# A helical minibinder on the strands of a head-tail adaptor protein

The surface covered by this binder is a set of β-strands bordered by loops, with hydrophobic side chains, exposed backbone groups and scattered charges. It belongs to a head-tail adaptor protein from an unclassified Sphingomonas, and the sequence shown may be one domain of that protein.

Target: MRAGRLDRQIGICKYGIVTNEGGDDVEGFAPALAVAAGIKHLPGAERLQSAENAAMAPTVFLIRWSPDLDPDAPTGINPKDRIEYPVASGRFLNVTSAIELGRRDTIEIAATGAAD

Starting binder, 93 residues: GKEEEAKAERQARENELNLADLKGLSQLLAVAEAAAEEEAEEMDEEMREDFRNRGKKIRKRIKRLIRKTEDKEIKRRLKKLKRRAKRFIKAHQ

Computed backbone of the complex, before any changes:
Amino acid sequence: MRAGRLDRQIGICKYGIVTNEGGDDVEGFAPALAVAAGIKHLPGAERLQSAENAAMAPTVFLIRWSPDLDPDAPTGINPKDRIEYPVASGRFLNVTSAIELGRRDTIEIAATGAAD
Amino acid sequence: GKEEEAKAERQARENELNLADLKGLSQLLAVAEAAAEEEAEEMDEEMREDFRNRGKKIRKRIKRLIRKTEDKEIKRRLKKLKRRAKRFIKAHQ
């Protein structure tokens, strides 16, 4: 994987058990993990050129493979997770599916915006 | 009663997740198809094998989702998507 093709940053927000202010364990999203990512656009989606418009369209992100995010592992990226893009923006896309490319090289993550 | 309502809510939520997964797999296959078309004139054997393997991974996940899915319409759409993935794999034999 050439790092130059991963020219954006995204936040990966894993869904699971987190501890709230009262010390209780509750279901929620972990703090975003910032990772380098590339963005793939489907034909026709290229006319959506702002982060605002990109959040409304189906988006595919490309990230470096890691065991923590392996889509074939129980603890990997899955449809309960969400992606913050731009990073630290408060704008989220919902993960819809993910696959490994190559052999432990890259993960492609399909996501869609318009939370609800 | 309440037990029947809880089962219906769990099934509806499961259907929503499975439908999202179906749409995501369709999107991942479309990206693979577009990438293969873009490289068609310069495709070598290594690239062809990479596309073939990419298609196989998508098909494998579709098969897994078919087994998991109880909703008949979602299952029908998944079988259709599986055939599309099979054609993509075959095009890169």

Helix 1 of the binder lies across the strands, meeting target T96 to I99, A110, L42, P58 and V60. Helix 2 reaches target P71, D72 and the stretch from A98 to G102, largely through basic side chains.

Every structure and effect on binding here is computed, and none is measured. Each trial makes one or more replacements in the working design, the best binder so far, and is compared with it.

## The middle of the interface and its rim

Trial 1 makes L28A in helix 1, where the leucine rests against target S97, A98, I99, E108 and A110. The variant is predicted to be strongly affinity-lowering. It cannot be placed reliably on the target, probably because a lone methyl group leaves this central space unfilled.

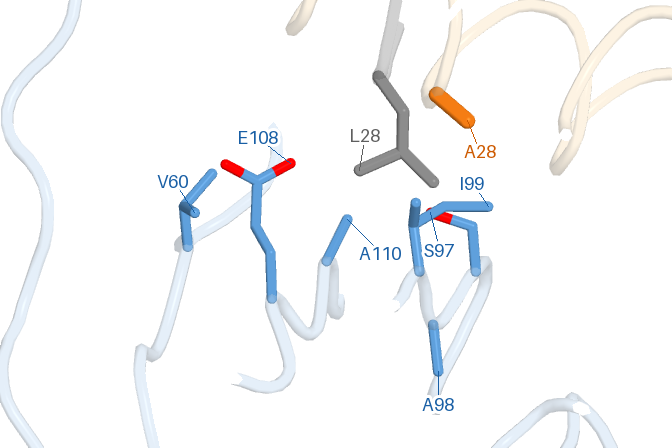
L28A near target S97, I99 and A110, with the old side chain gray, the new one orange and target residues blue, as in all the close-ups. Throughout, dashed lines are the polar contacts of just the one model drawn; the discussion ignores those that don't recur across predictions.

Trial 2 makes R61W in helix 2. The arginine hydrogen-bonds to the backbone of target P71 and A98, lies against P71 and I99, and forms a salt bridge with D72. The variant behaves in the model as a severely compromised binder. Its position is uncertain, and a broad, rigid indole may not fit where a slender chain does.

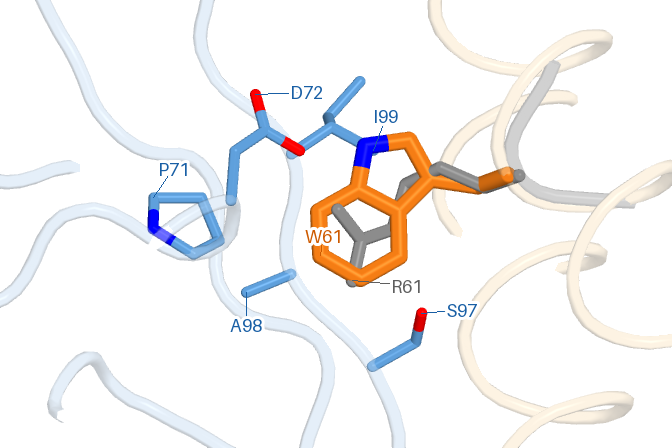
R61W overlaid on the working design's pose, with target P71, D72 and I99.

Trial 3 makes A30G, at an alanine that only grazes target L42. Toward the target, this variant is the weaker binder in the prediction. The glycine brushes target P43, and binder R64 loses its salt bridge to target D72. Glycine favors helices less than alanine does, so it may loosen helix 1.

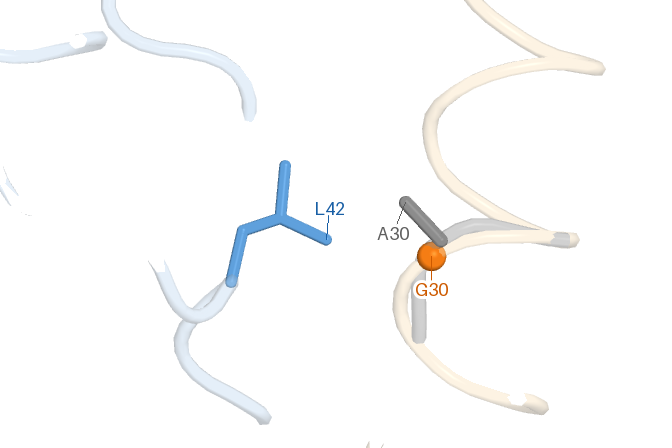
A30G beside target L42.

## The ends of the helix 1 contact face

Trial 4 combines A20P, D21N and L25F. Binder A20 leans on target T96, D21 hydrogen-bonds to target S97, and L25 also contacts S97. After these replacements, the binder is expected to bind far more loosely. No dependable arrangement emerges. Proline, which interrupts a helix's backbone hydrogen bonds, is a plausible cause, but it is not tested alone.

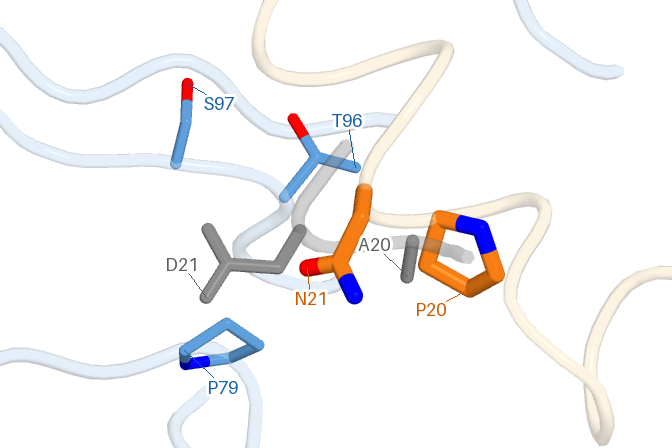
D21N and A20P near target P79, T96 and S97.

Trial 5 combines L17F, A34M and R61Q. Binder L17 and A34 just reach target P79 and P43, respectively, while R61 bonds to target P71, D72 and A98. The computed verdict is greatly reduced binding. The complex is too uncertain to show whether added bulk on helix 1 or lost charge on helix 2 matters more.

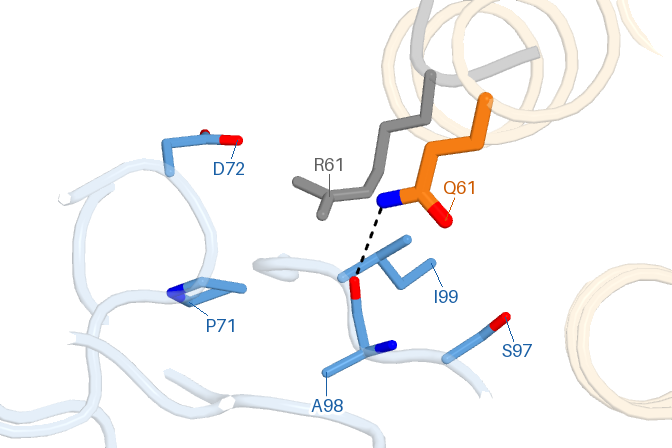
R61Q near target P71, D72 and A98.

Trial 6 pairs V31P with R61L. The valine sits against target L42 and V60, and the arginine has its bonds to target P71, D72 and A98. The variant is predicted to be sharply affinity-lowering, with no settled placement. Proline could distort helix 1, and leucine cannot make the arginine's polar bonds, but their effects cannot be separated.

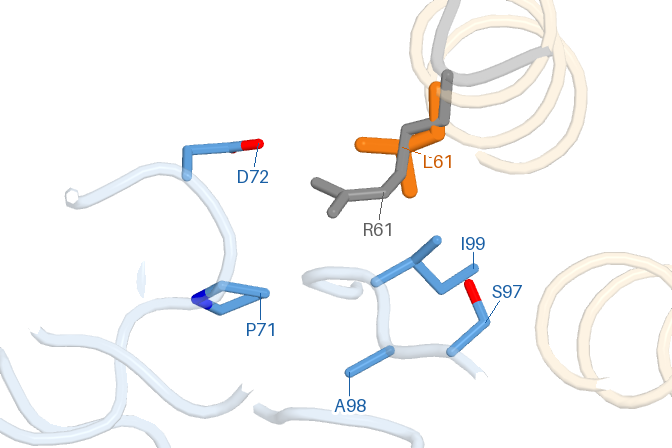
R61L overlaid on the working design's pose, with target P71, D72 and I99.

## The strand face and the P79 loop

Trial 7 pairs G1S, in a terminal loop with no lasting target contact, with L28I, at the leucine spanning target S97 to I99, E108 and A110. The variant behaves in the model as a greatly improved binder, and both replacements enter the working design.

S1 remains free of the target. I28 concentrates on target I99 and A110, and binder V31 gains contact with target K40. Binder K57 loses its hydrogen bond to the target E100 backbone, and R61 its bonds to target P71 and D72. Isoleucine branches closer to the backbone than leucine and may seat the helix better, although the pairing prevents firm credit.

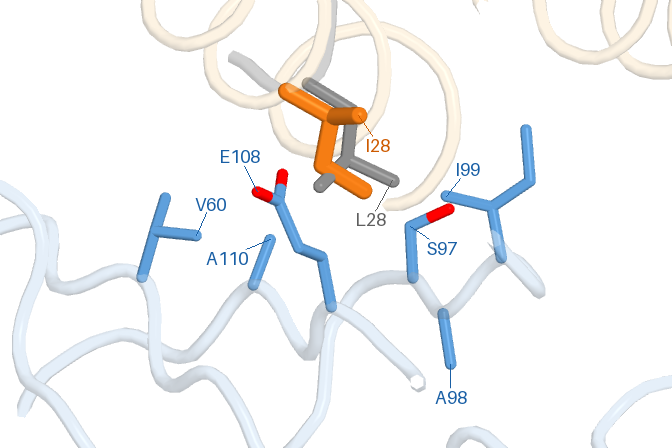
L28I near target A98, I99 and A110.

Trial 8 combines L17I, D21H and L78F. Binder L17 skims target P79, D21 hydrogen-bonds to target S97, and L78 in helix 3 has no regular target contact. This variant is predicted to be the stronger binder, and all three replacements are carried forward.

I17 now settles against target P79, as does binder A20. H21 contacts target P79 and S97, keeps the S97 hydrogen bond and adds a backbone-to-backbone one with T96, while F78 stays outside the interface. Binder K23 gains target T112 and I28 regains A98, but K57 loses its salt bridge to target E100. Fuller coverage of P79 plausibly helps, though no single replacement is isolated.

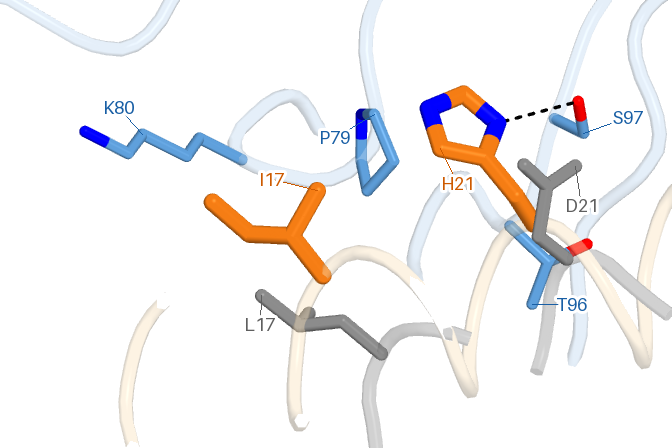
D21H and L17I near target P79, T96 and S97.

## The flanks of the strand face

Trial 9 makes R54M. In the working design, this arginine lies against target L101 and close to the like-charged K40. After R54M, the binder is expected to bind much more loosely, and it finds no reliable position. Relieving repulsion might seem useful, but the charge may be needed near target E108, its salt-bridge partner in the starting design.

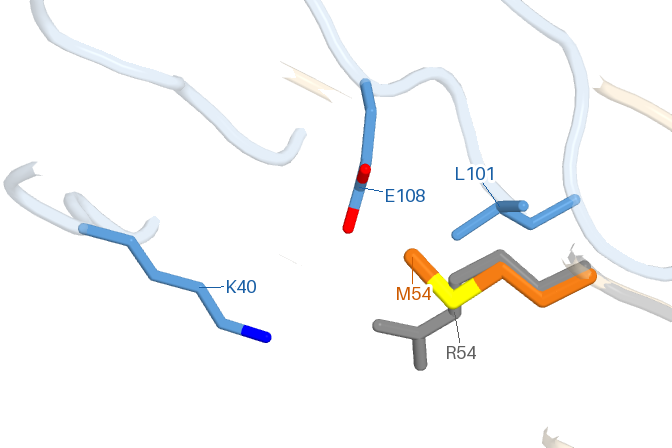
R54M overlaid on the working design's pose, with target K40, L101 and E108.

Trial 10 combines G24A, L25M and R64M. Binder G24 lightly touches target T96, S97 and A110, L25 contacts S97, and R64 forms a salt bridge with target D72. The computed verdict is heavily reduced binding, with the docking left unresolved. A methyl at position 24 might push the helix off the strands, though either methionine could also be responsible.

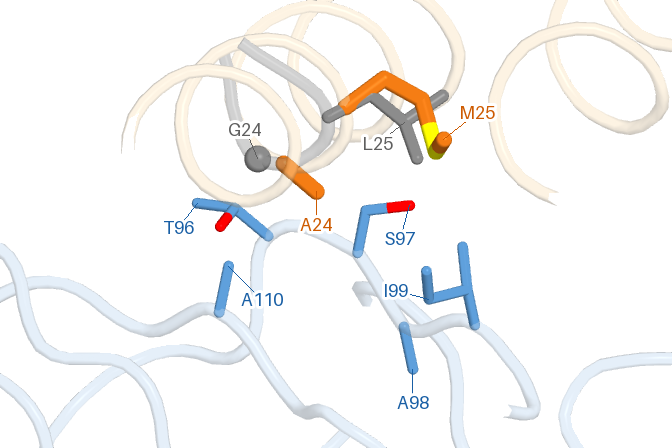
G24A and L25M overlaid on the working design's pose, with target T96, S97 and A110.

Trial 11 combines Q27Y, A30L and R64Q. Binder Q27 rests on target L42 and P58, A30 grazes L42, and R64 pairs with target D72. The variant is predicted to be strongly affinity-lowering. Y27 keeps only P58, L30 brushes target L42 and L48, and Q64 hardly reaches D72. Binder K23 also leaves target T112. Poorer packing and the missing salt bridge may both contribute.

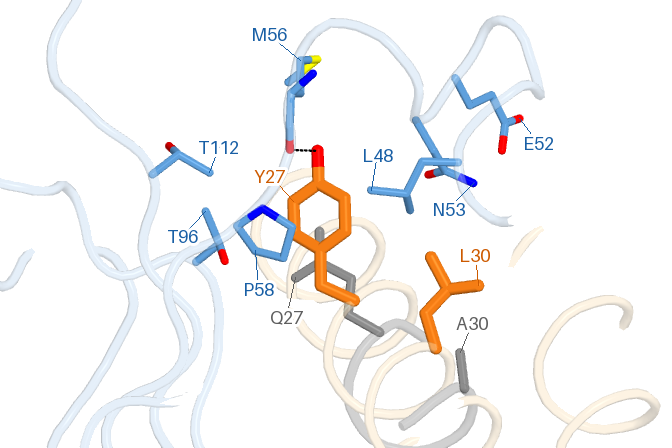
Q27Y and A30L near target L48, P58 and T112.

Trial 12 pairs A30T with R61E. The alanine is at the fringe of target L42, and in the working design the arginine again bonds to target P71 and D72 as well as A98. The variant behaves in the model as a badly compromised binder. T30 meets target P43, while E61 contacts target I99 and brings a negative charge close to D72. Binder R64 loses D72, and I28 loses target A98. Repulsion is a likely contributor, though the threonine may share the cost.

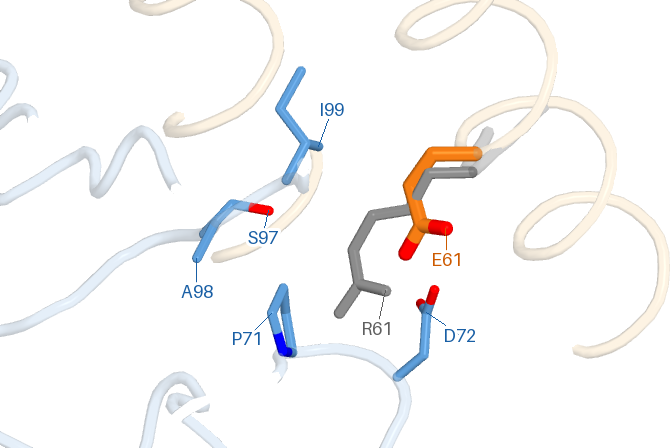
R61E near target P71, D72 and I99.

Trial 13 makes V31R, at a valine nestled among target K40, L42 and V60. Toward the target, the variant is predicted to be much the weaker binder. No trustworthy complex results, perhaps because a long, positive side chain suits neither the hydrophobic patch nor the neighboring lysine.

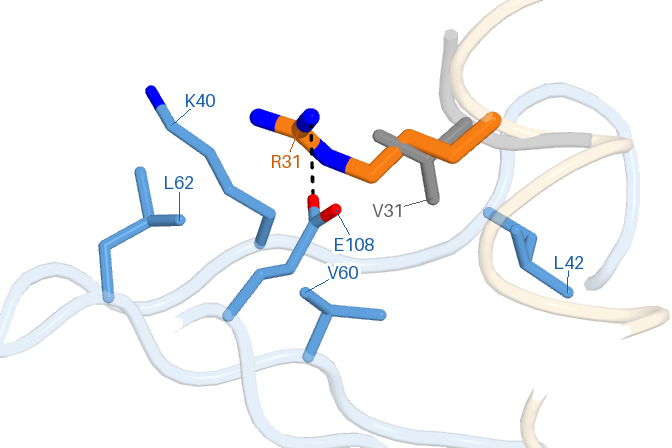
V31R near target K40, L42 and V60.

## The D72 loop and the strand around S97

Trial 14 makes R61V, removing the arginine that bonds to target P71, D72 and A98. After this replacement, the binder is expected to bind about as before, and the working design keeps R61. The valine only skims target I99 and binder K23 loses target T112, but binder K57 forms salt bridges with target D72 and E100. That lysine may compensate, and valine may be small enough to avoid the crowding suspected for tryptophan.

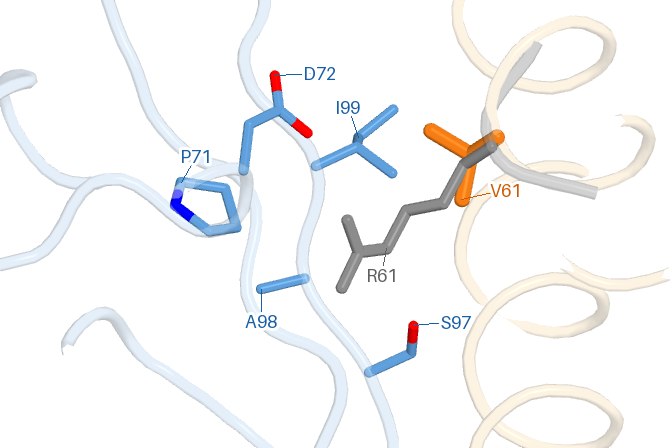
R61V near target P71, D72 and I99.

Trial 15 makes L25F on its own, at the leucine touching target S97. The computed verdict is reduced binding. The ring reaches both S97 and target I99, yet binder H21 no longer lies snugly against S97, and K23 loses target T112. The extra bulk seems to gain contact at the expense of its neighbors.

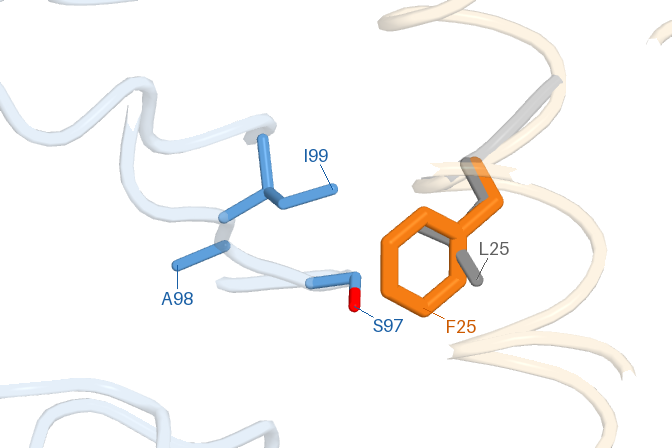
L25F beside target S97, A98 and I99.

Trial 16 pairs R61I with R64I. Both arginines form salt bridges with target D72, and R61 also bonds to the backbone of target P71 and A98. The variant is predicted to be markedly affinity-lowering. I61 lies against target I99, I64 has no stable contact, and binder K57 again takes up D72. Set beside R61V, this suggests that one lysine cannot cover for both arginines, although isoleucine's larger size at position 61 could also matter.

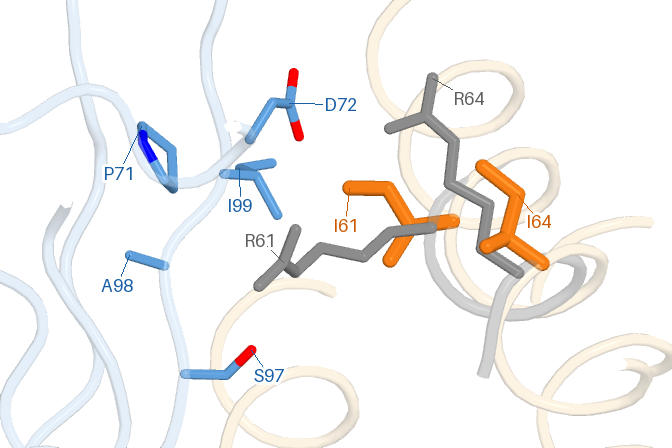
R61I and R64I near target P71, D72 and I99.

Trial 17 combines K23R, K57N and R64K. Binder K23 contacts target T112, K57 lightly touches target E100 and G102, and R64 pairs with target D72. The variant behaves in the model as a compromised binder. R23 has no consistent partner, N57 hydrogen-bonds to the E100 backbone, and K64 rests against D72 and retains the salt bridge. Binder R61 gains target I99. These contacts do not clearly explain the decline.

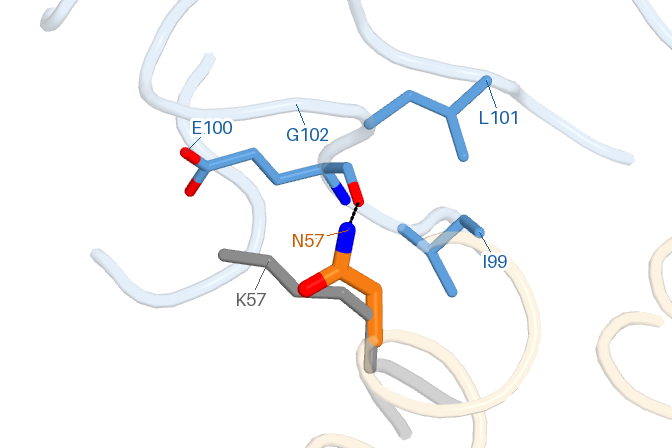
K57N near target E100, L101 and G102.

Trial 18 makes H21M. The histidine lies against target P79 and S97, hydrogen-bonding to S97 and, through its backbone, to T96. This variant is predicted to be by far the weaker binder. Methionine keeps P79 and the backbone bond but lets go of S97. Binder A20 loses target P79 and V31 loses L42, despite added target contacts at binder I28 and K57. Position 21 appears to need a hydrogen-bonding side chain, which histidine supplies along with a flat surface for P79.

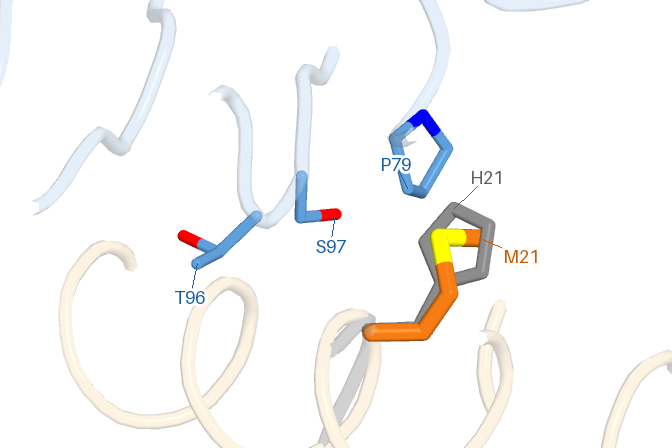
H21M near target P79, T96 and S97.

## The patch around P58

Trial 19 makes Q27L, at the glutamine resting on target L42 and P58. After this replacement, the binder is expected to bind more tightly, and L27 joins the working design. The leucine keeps both contacts and extends to target T59 and V60, while binder V31 gives up V60 and K23 leaves target T112. A branched aliphatic chain probably suits this largely nonpolar patch better than an amide does.

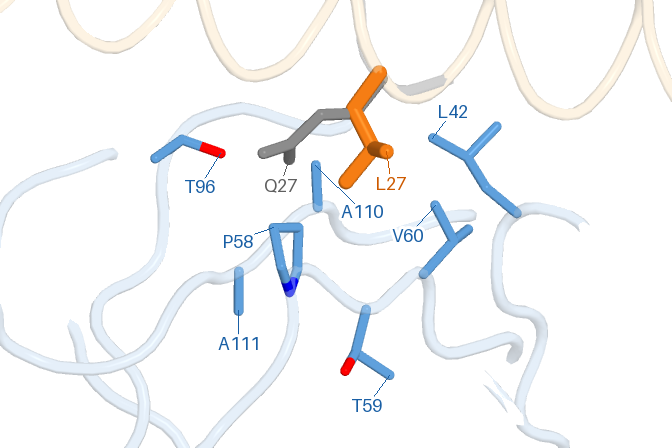
Q27L near target L42, P58, T59 and V60.

## The interface as a whole

The best design overall carries G1S, L17I, D21H, Q27L, L28I and L78F. It is predicted to bind far better than the starting binder, with a confidently modelled interface.

Final binder: SKEEEAKAERQARENEINLAHLKGLSLILAVAEAAAEEEAEEMDEEMREDFRNRGKKIRKRIKRLIRKTEDKEIKRRFKKLKRRAKRFIKAHQ

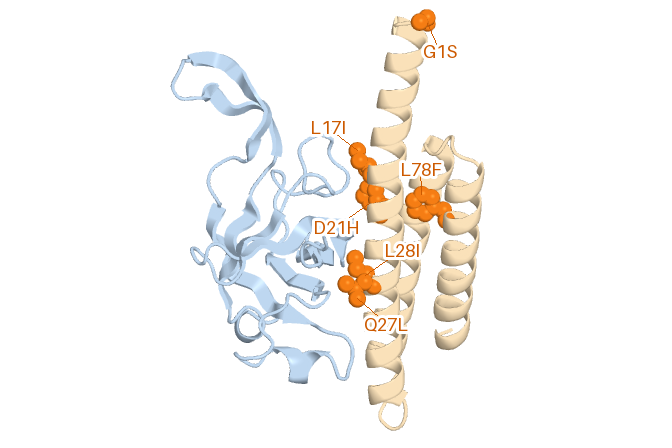
The final complex, with the target pale blue, the binder pale orange and side chains that differ from the start as orange spheres.

The predictions favor a close-fitting aliphatic face on helix 1: I28 over target A98, I99 and A110, L27 on the patch from L42 to V60, and V31 against K40 and L42. Further along, they favor H21, which both covers target P79 and hydrogen-bonds to S97, with binder I17 and A20 alongside.

On helix 2 they favor positive charge, with R54 by target L101 and E108, and R61 and R64 facing target D72. Valine is tolerated at binder position 61 when K57 and R64 are present.

Single replacements argue against alanine at binder position 28, methionine at 21 or 54, phenylalanine at 25, glycine at 30, arginine at 31 and tryptophan at 61. With less certainty, since the evidence comes from combinations, the predictions also disfavor proline in helix 1, enlarging binder G24, and placing a negative charge beside target D72.